# Design review: a minibinder for the G domain of RsgA

The binder covers a largely helical surface on the CP-type G domain of RsgA, the small ribosomal subunit biogenesis GTPase of Enterococcus faecalis. Exposed hydrophobic side chains there sit among charged and polar ones.

Target sequence: RNELVRPPVANVDLGVVVMSMVSPNFSFNLLDRFLVSLEYKDIEPVIYLTKVDLLDEPQRQQVTEIKQIYEALGYAVIASEDVEATKELERFFPERLTVFMGQSGAGKSTLLNQISPELQLATAEISQSLGRGKHTTRHVELIPLYDGLVADTPGFSAI

Starting minibinder, 86 residues: MREELKKMISENLQILIDNFNISEEDKEEAREIKEKFKNDEVEEAYMKLYHLAYKAITSSTDEEEKRRLQDLFKYLLFLAYFLLQQ

The two are predicted to dock like this:
């Protein structure tokens, strides 16, 4: 009812922006929308590009261009082609409260499962409980990951 | 609001031209981008701004100026993003 069941999303340190290269196609405008939101909230972004393995050679050149542009601007960009990408991402987590966001269908759930099956299971439980009726509560679930904390908040994905 | 965003973009592009040590080629491209925003060629100007940012930042040899370029270009890109939404 009016009890404090879960804390609001506050003091988030890191936002992982999950963007797919295909299905859905990458969009500079959409990525910038997430980055503007993070800047407004004073949260450090990390850009994670998914579905890179599905690209042909001209499309892979687009990945190189995206990385060059955003890395020049000072952003961290990780492109997923194998397990090494998740290891690079994991290095950002210690001592930080991290949220994941991205366009629906971009592979956020797959990425979360690769990093922590515990986190994937907790996310499924929240989705099931929220999908049954009207919702009147805000919540954040804090899960320990790699000497940091990871928040799963659907509020960021709704932008 | 649209005209205010265009004014802010123009002013910050002029700051880039006047106050940074970028190539004459990049200054000329910045002037072209200013004109495109003035003429409401916003989508084309937005994409050109990404490429100008890459060239100017990666060509800088001074780390402090590089950081200042990064800050300015991020701000310019966000202003252009908001203009696109208008």
């Amino acid at each position: 009812r009016n009890e404090l069941v879960r804390p609001p999303v506050a003091n988030v340190d890191l936002g992982v922006v999950v963007m797919s290269m295909v299905s859905p196609n990458f969009s500079f405008n959409l990525l910038d929308r997430f980055l503007v939101s993070l800047e407004y909230k004073d949260i450090e972004p990390v850009i994670y590009l998914t579905k890179v393995d599905l690209l042909d050679e001209p499309q892979r050149q687009q990945v190189t261009e995206i990385k060059q542009i955003y890395e020049a601007l000072g952003y961290a960009v990780i492109a997923s082609e194998d397990v090494e990408a998740t290891k690079e991402l994991e290095r950002f987590f210690p001592e930080r409260l991290t949220v994941f966001m991205g366009q629906s269908g971009a592979g956020k759930s797959t990425l979360l499962n690769q990093i922590s099956p515990e986190l994937q299971l907790a996310t499924a439980e929240i989705s099931q409980s929220l999908g049954r009726g009207k919702h009147t509560t805000r919540h954040v679930e804090l899960i320990p990951l790699y000497d940091g904390l990871v928040a799963d908040t659907p509020g960021f994905s709704a932008i | 609001m649209r005209e205010e965003l265009k004014k802010m973009i123009s002013e910050n592009l002029q700051i880039l031209i006047d106050n940074f040590n970028i190539s004459e080629e990049d200054k000329e491209e910045a002037r072209e981008i200013k004109e495109k925003f003035k003429n409401d060629e916003v989508e084309e100007a937005y994409m050109k701004l990404y490429h100008l940012a890459y060239k100017a930042i990666t060509s800088s040899t001074d780390e402090e100026e590089k950081r200042r370029l990064q800050d300015l270009f991020k701000y310019l890109l966000f202003l252009a993003y908001f203009l696109l939404q208008q």

All structures and binding effects described here are computed predictions, not experimental measurements.

One stretch of the target contributes Phe28, Asn29, Asp32, Arg33, Leu35, Val36 and Glu39. Another contributes Gln68, Ile69, Tyr70, Ala72 and Leu73, then turns into a loop at Gly74 and Tyr75. The binder meets them with helices 3 and 4. Each candidate makes one substitution in the reference, the best design up to that point, and is judged against it.

## Lys74 to Ala

Binder Lys74, on helix 4, lies against target Leu73 and Tyr75. Putting alanine here should make binding far weaker. The candidate cannot be placed reliably on the target, so its contacts are uncertain. Alanine probably lacks the reach of lysine, whose long hydrocarbon stem can cover hydrophobic neighbours.

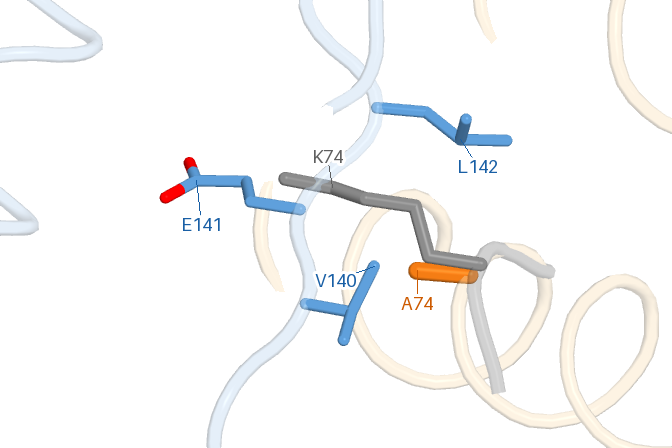
Lys74 to Ala, with the reference overlaid on the candidate's pose, showing the old side chain in gray, the new in orange and target Val140, Glu141 and Leu142 in blue. Throughout, dashed lines are the polar contacts of just the one model drawn; the text follows the consensus of the predictions, so the two can differ.

## His51 to Asn

Binder His51, on helix 3, has no consistent contact with the target. In the calculations, asparagine appears to compromise binding. It finds no lasting partner either, although binder Tyr81 gains a hydrogen bond to target Arg33. The contacts do not explain the setback, and histidine stays.

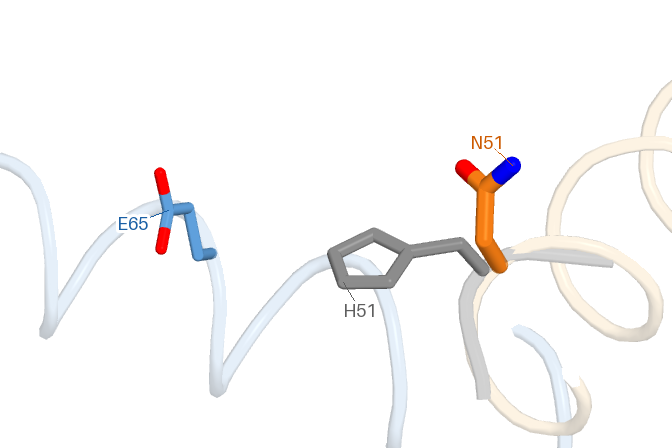
His51 to Asn, shown with target Glu65.

## Tyr81 to Leu

Binder Tyr81, on helix 4, rests on target Asn29 and Arg33. The leucine variant is predicted to bind more avidly than the reference. Leucine keeps both contacts and adds target Asp32, while binder Phe82 loses touch with target Val36. The shorter, branched side chain may sit more snugly against this target helix. Leu81 is carried forward.

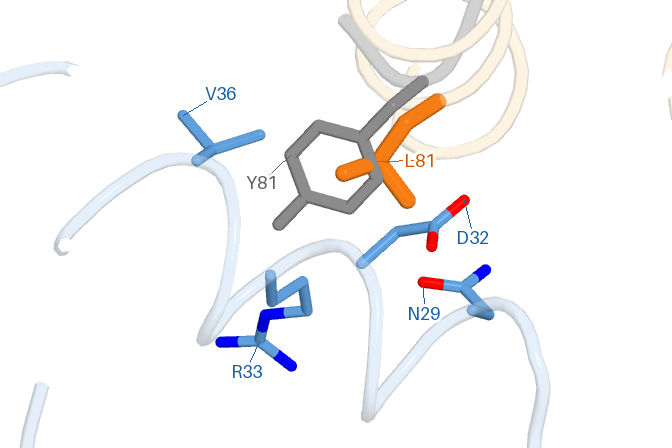
Tyr81 to Leu, with target Asn29, Asp32, Arg33 and Val36.

## Leu77 to Tyr

Binder Leu77, on helix 4, makes a hydrophobic contact with target Leu73. If it becomes tyrosine, the binder is expected to bind far worse. The ring keeps Leu73 and reaches target Asp32, and binder Gln85 gains a hydrogen bond to target Arg33. However, binder Ile57 and Phe78 lose target Leu73 and Leu35, respectively. The extra bulk plausibly disturbs the packing of both binder helices.

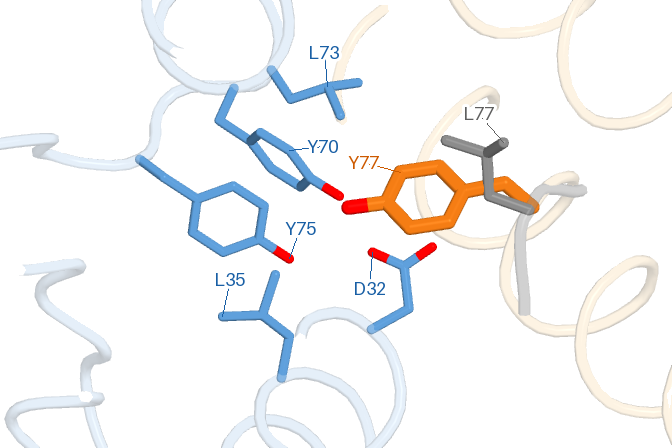
Leu77 to Tyr, with target Asp32, Leu35, Tyr70, Leu73 and Tyr75.

## Asn12 to Gln

Binder Asn12 sits on helix 1, outside the interface. Between glutamine and the reference, a slight predicted advantage goes to the variant. The longer amide is also out of the target's reach, but binder Phe82 regains target Val36. Any effect is presumably indirect. Gln12 joins Leu81 in the reference.

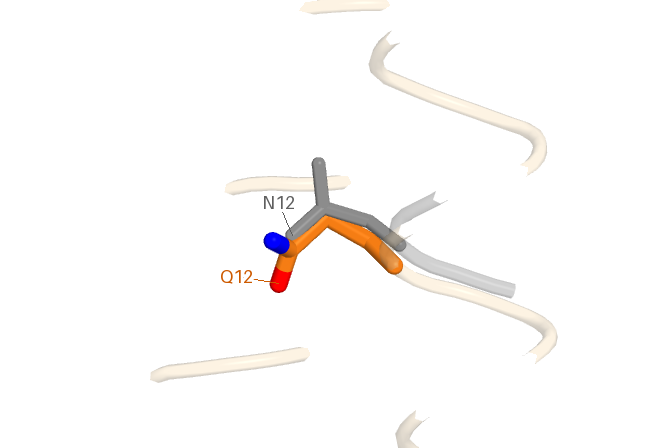
Asn12 to Gln, with no target residue near enough to draw.

## Asp26 to Leu

Binder Asp26, on helix 2, lies away from the target. With leucine in its place, predicted affinity roughly holds. Leucine makes no contact itself. Binder Tyr46, Tyr50 and His51 gain packing on the target while Phe78 and Phe82 lose some, shifts that may cancel. The substitution is not kept.

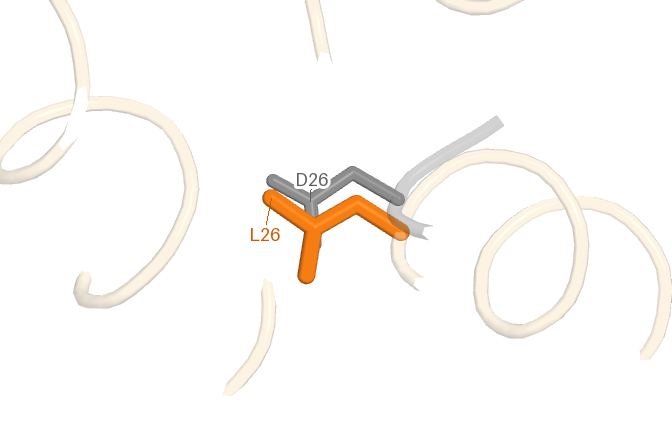
Asp26 to Leu, with no target residue within drawing range.

## Gln85 to Tyr

Binder Gln85, at the end of helix 4, only grazes target Arg33. Introducing tyrosine should leave modelled binding much the same. The ring settles against Arg33 and binder His51 meets target Glu65, but binder Phe82 loses target Val36. More contact at this edge seems to bring no net benefit, and Gln85 stays.

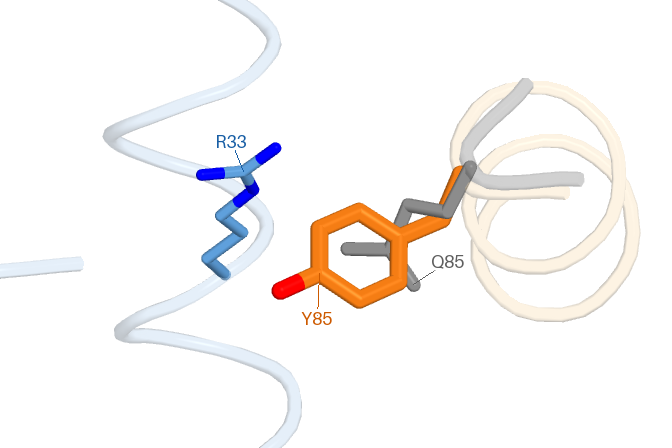
Gln85 to Tyr, shown with target Arg33.

## Thr58 to Tyr

Binder Thr58, on helix 3, brushes target Ala72. According to the modelling, tyrosine appears to compromise binding severely. The ring finds no stable partner. Some packing is gained elsewhere, but binder Met47, Tyr50 and Leu81 lose target Phe28, Ile69 and Asn29, respectively. Accommodating the large side chain may shift the binder on its site.

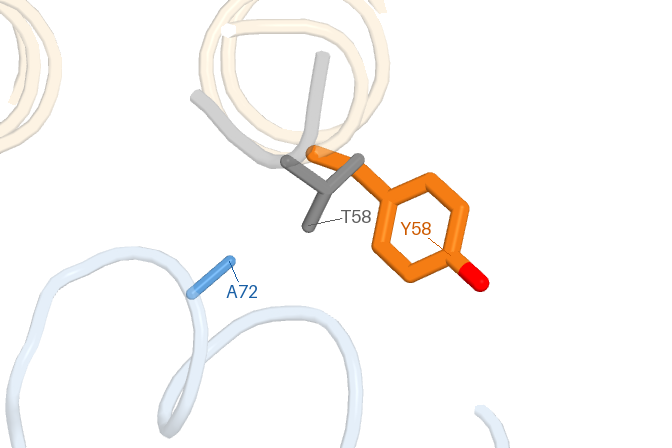
Thr58 to Tyr, shown with target Ala72.

## Lys74 to Leu

In the current reference, binder Lys74 forms a salt bridge with target Glu39 as well as lying across Leu73 and Tyr75. The leucine variant is predicted to bind far less avidly. It preserves both packing contacts but cannot pair with the carboxylate. Binder Tyr46 and Tyr50 gain packing, while Ile57 and Phe82 lose some. Hydrophobic contact alone seems insufficient here, which suggests that the positive charge matters.

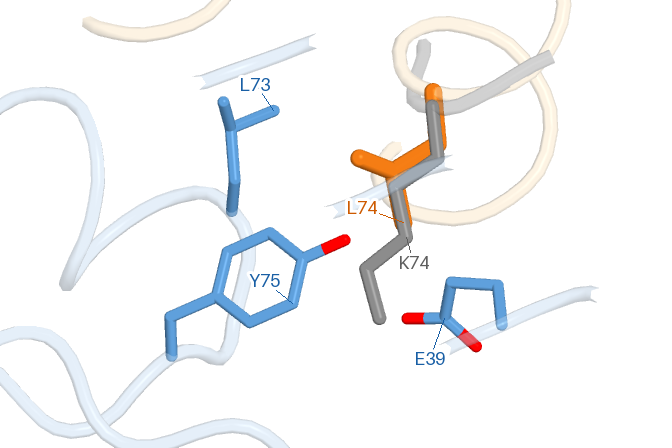
Lys74 to Leu, with target Glu39, Leu73 and Tyr75.

## Gln70 to His

Binder Gln70, on helix 4, hydrogen-bonds to the backbone of target Ala72 and touches Leu73. If histidine replaces it, binding is expected to be far worse. No dependable arrangement of the complex emerges. A bond to the backbone demands precise geometry, and a rigid ring probably cannot put its donor where glutamine's flexible amide does.

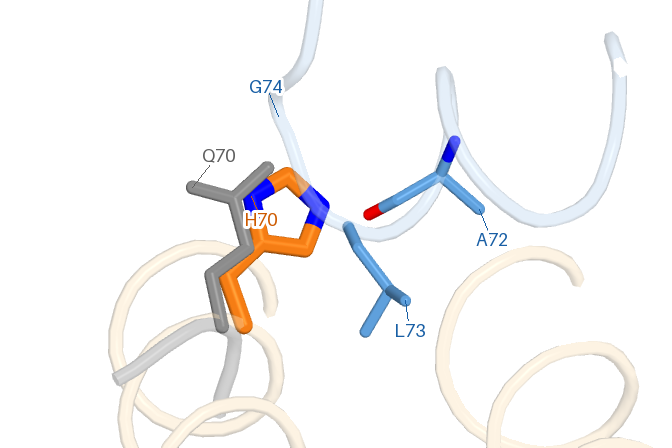
Gln70 to His, with target Ala72, Leu73 and Gly74.

## Lys74 to Trp

Binder Lys74 links the two stretches of the site through target Glu39, Leu73 and Tyr75. Between tryptophan and the reference, a large predicted advantage goes to the reference. The candidate's position on the target is too uncertain to interpret. Alanine, leucine and tryptophan span a wide range of sizes, so the likely common deficit is a slender chain with a charged tip.

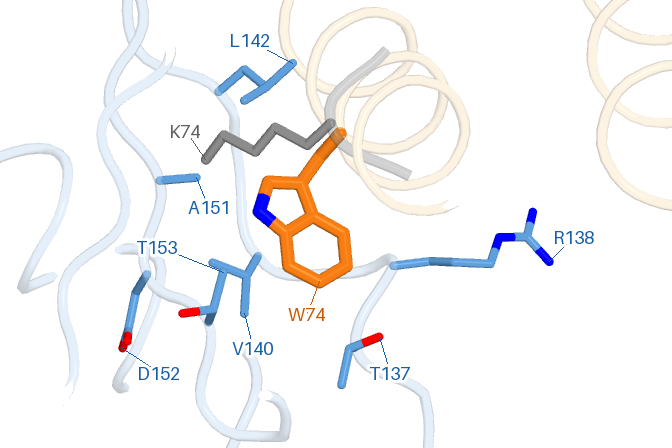
Lys74 to Trp, with the reference overlaid on the candidate's pose and target residues including Arg138, Val140, Leu142 and Asp152.

## His51 to Gly

Binder His51 now hydrogen-bonds to target Glu65 in the reference. As a result of the change to glycine, computed affinity increases slightly. The bond disappears and nothing replaces it. Glycine usually destabilizes helices, and the contacts do not show why it helps when asparagine, in an earlier background, does not. Gly51 is carried forward.

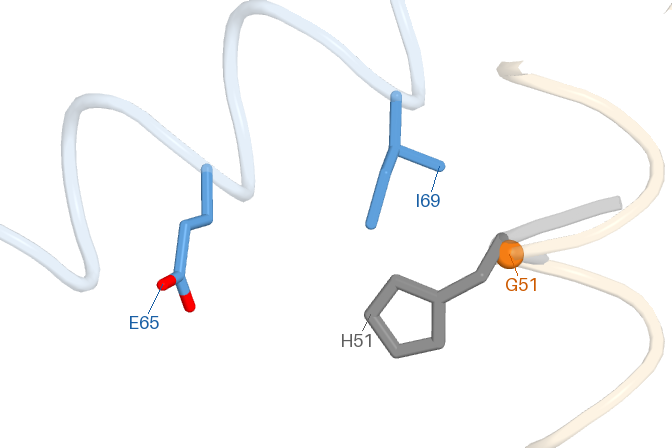
His51 to Gly, with target Glu65 and Ile69.

## Leu81 to Tyr

Binder Leu81 sits against target Asn29, Asp32 and Arg33. Restoring the original tyrosine is expected to weaken binding. The Asp32 contact goes and binder Phe78 loses target Leu35, although binder Tyr54 reaches target Ile69 and binder Gln85 bonds to target Asn29. The exchange favors leucine in both directions, consistent with a better fit, and Leu81 stays.

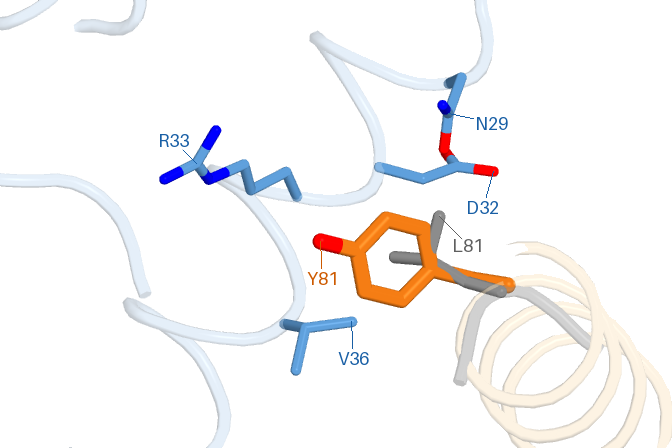
Leu81 to Tyr, with target Asn29, Asp32, Arg33 and Val36.

## Glu64 to Asp

Binder Glu64, early in helix 4, does not engage the target. In the calculations, aspartate appears to be neutral. It keeps the charge and leaves the contacts unchanged, which probably accounts for the tie. The reference retains glutamate.

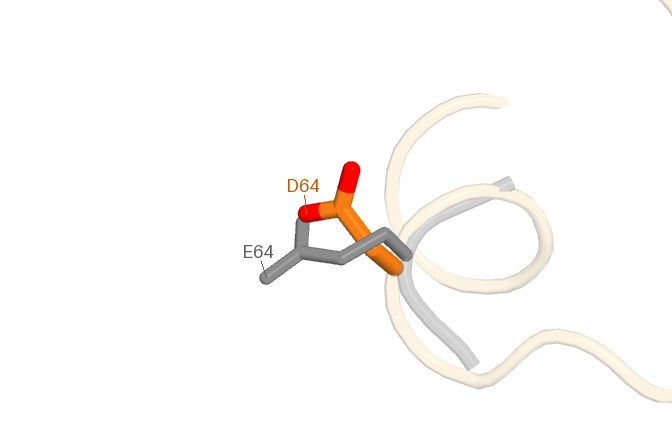
Glu64 to Asp, with no target residue close enough to show.

## Tyr50 to His

Binder Tyr50, on helix 3, lies against target Phe28 and Ile69 and hydrogen-bonds to Asp32. The histidine variant is predicted to bind more avidly than the reference. It keeps these contacts and recovers a hydrogen bond to target Tyr70 seen in the starting design. Binder Tyr46 gains bonds to the backbone of target Phe28 and Asn29, and binder Tyr54 reaches target Ile69. The smaller ring, with two nitrogens available for hydrogen bonding, may let helix 3 settle closer. His50 is kept.

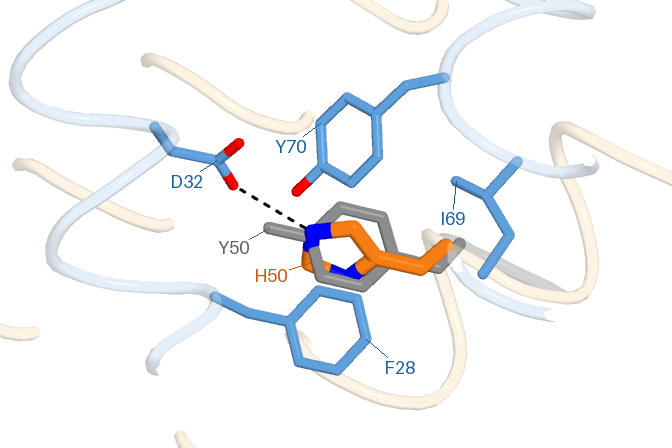
Tyr50 to His, with target Phe28, Asp32, Ile69 and Tyr70.

## The resulting design

The best design overall combines Asn12 to Gln, Tyr50 to His, His51 to Gly and Tyr81 to Leu. It is predicted to bind far better than the starting design, with a confidently modelled interface.

Final sequence: MREELKKMISEQLQILIDNFNISEEDKEEAREIKEKFKNDEVEEAYMKLHGLAYKAITSSTDEEEKRRLQDLFKYLLFLALFLLQQ

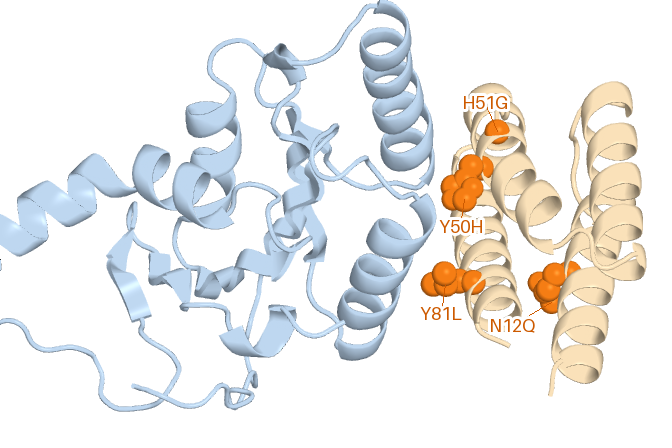
The whole final complex, with the target pale blue, the binder pale orange and side chains that differ from the start as orange spheres.

## What this target wants from a binder

On helix 4, the predictions favor long side chains that combine packing with a polar tip: Lys74 for the salt bridge to target Glu39, and Gln70 for the backbone of target Ala72. They prefer leucine to tyrosine at binder position 77, against target Leu73, and at 81, against target Asn29, Asp32 and Arg33. On helix 3, they favor a compact polar ring, His50, bonding to target Asp32 and Tyr70.

Binder Tyr46, Met47, Tyr54, Ile57 and Phe78 complete the modelled interface with aromatic and hydrophobic side chains, though alternatives are untested. The gains from Gln12 and Gly51 are slight and have no clear mechanism.

The predictions argue against alanine, leucine or tryptophan at binder position 74, histidine at 70, asparagine at 51, and tyrosine at 58, 77 or 81. They favor side chains that fit without disturbing their neighbours' packing over larger ones that merely reach further.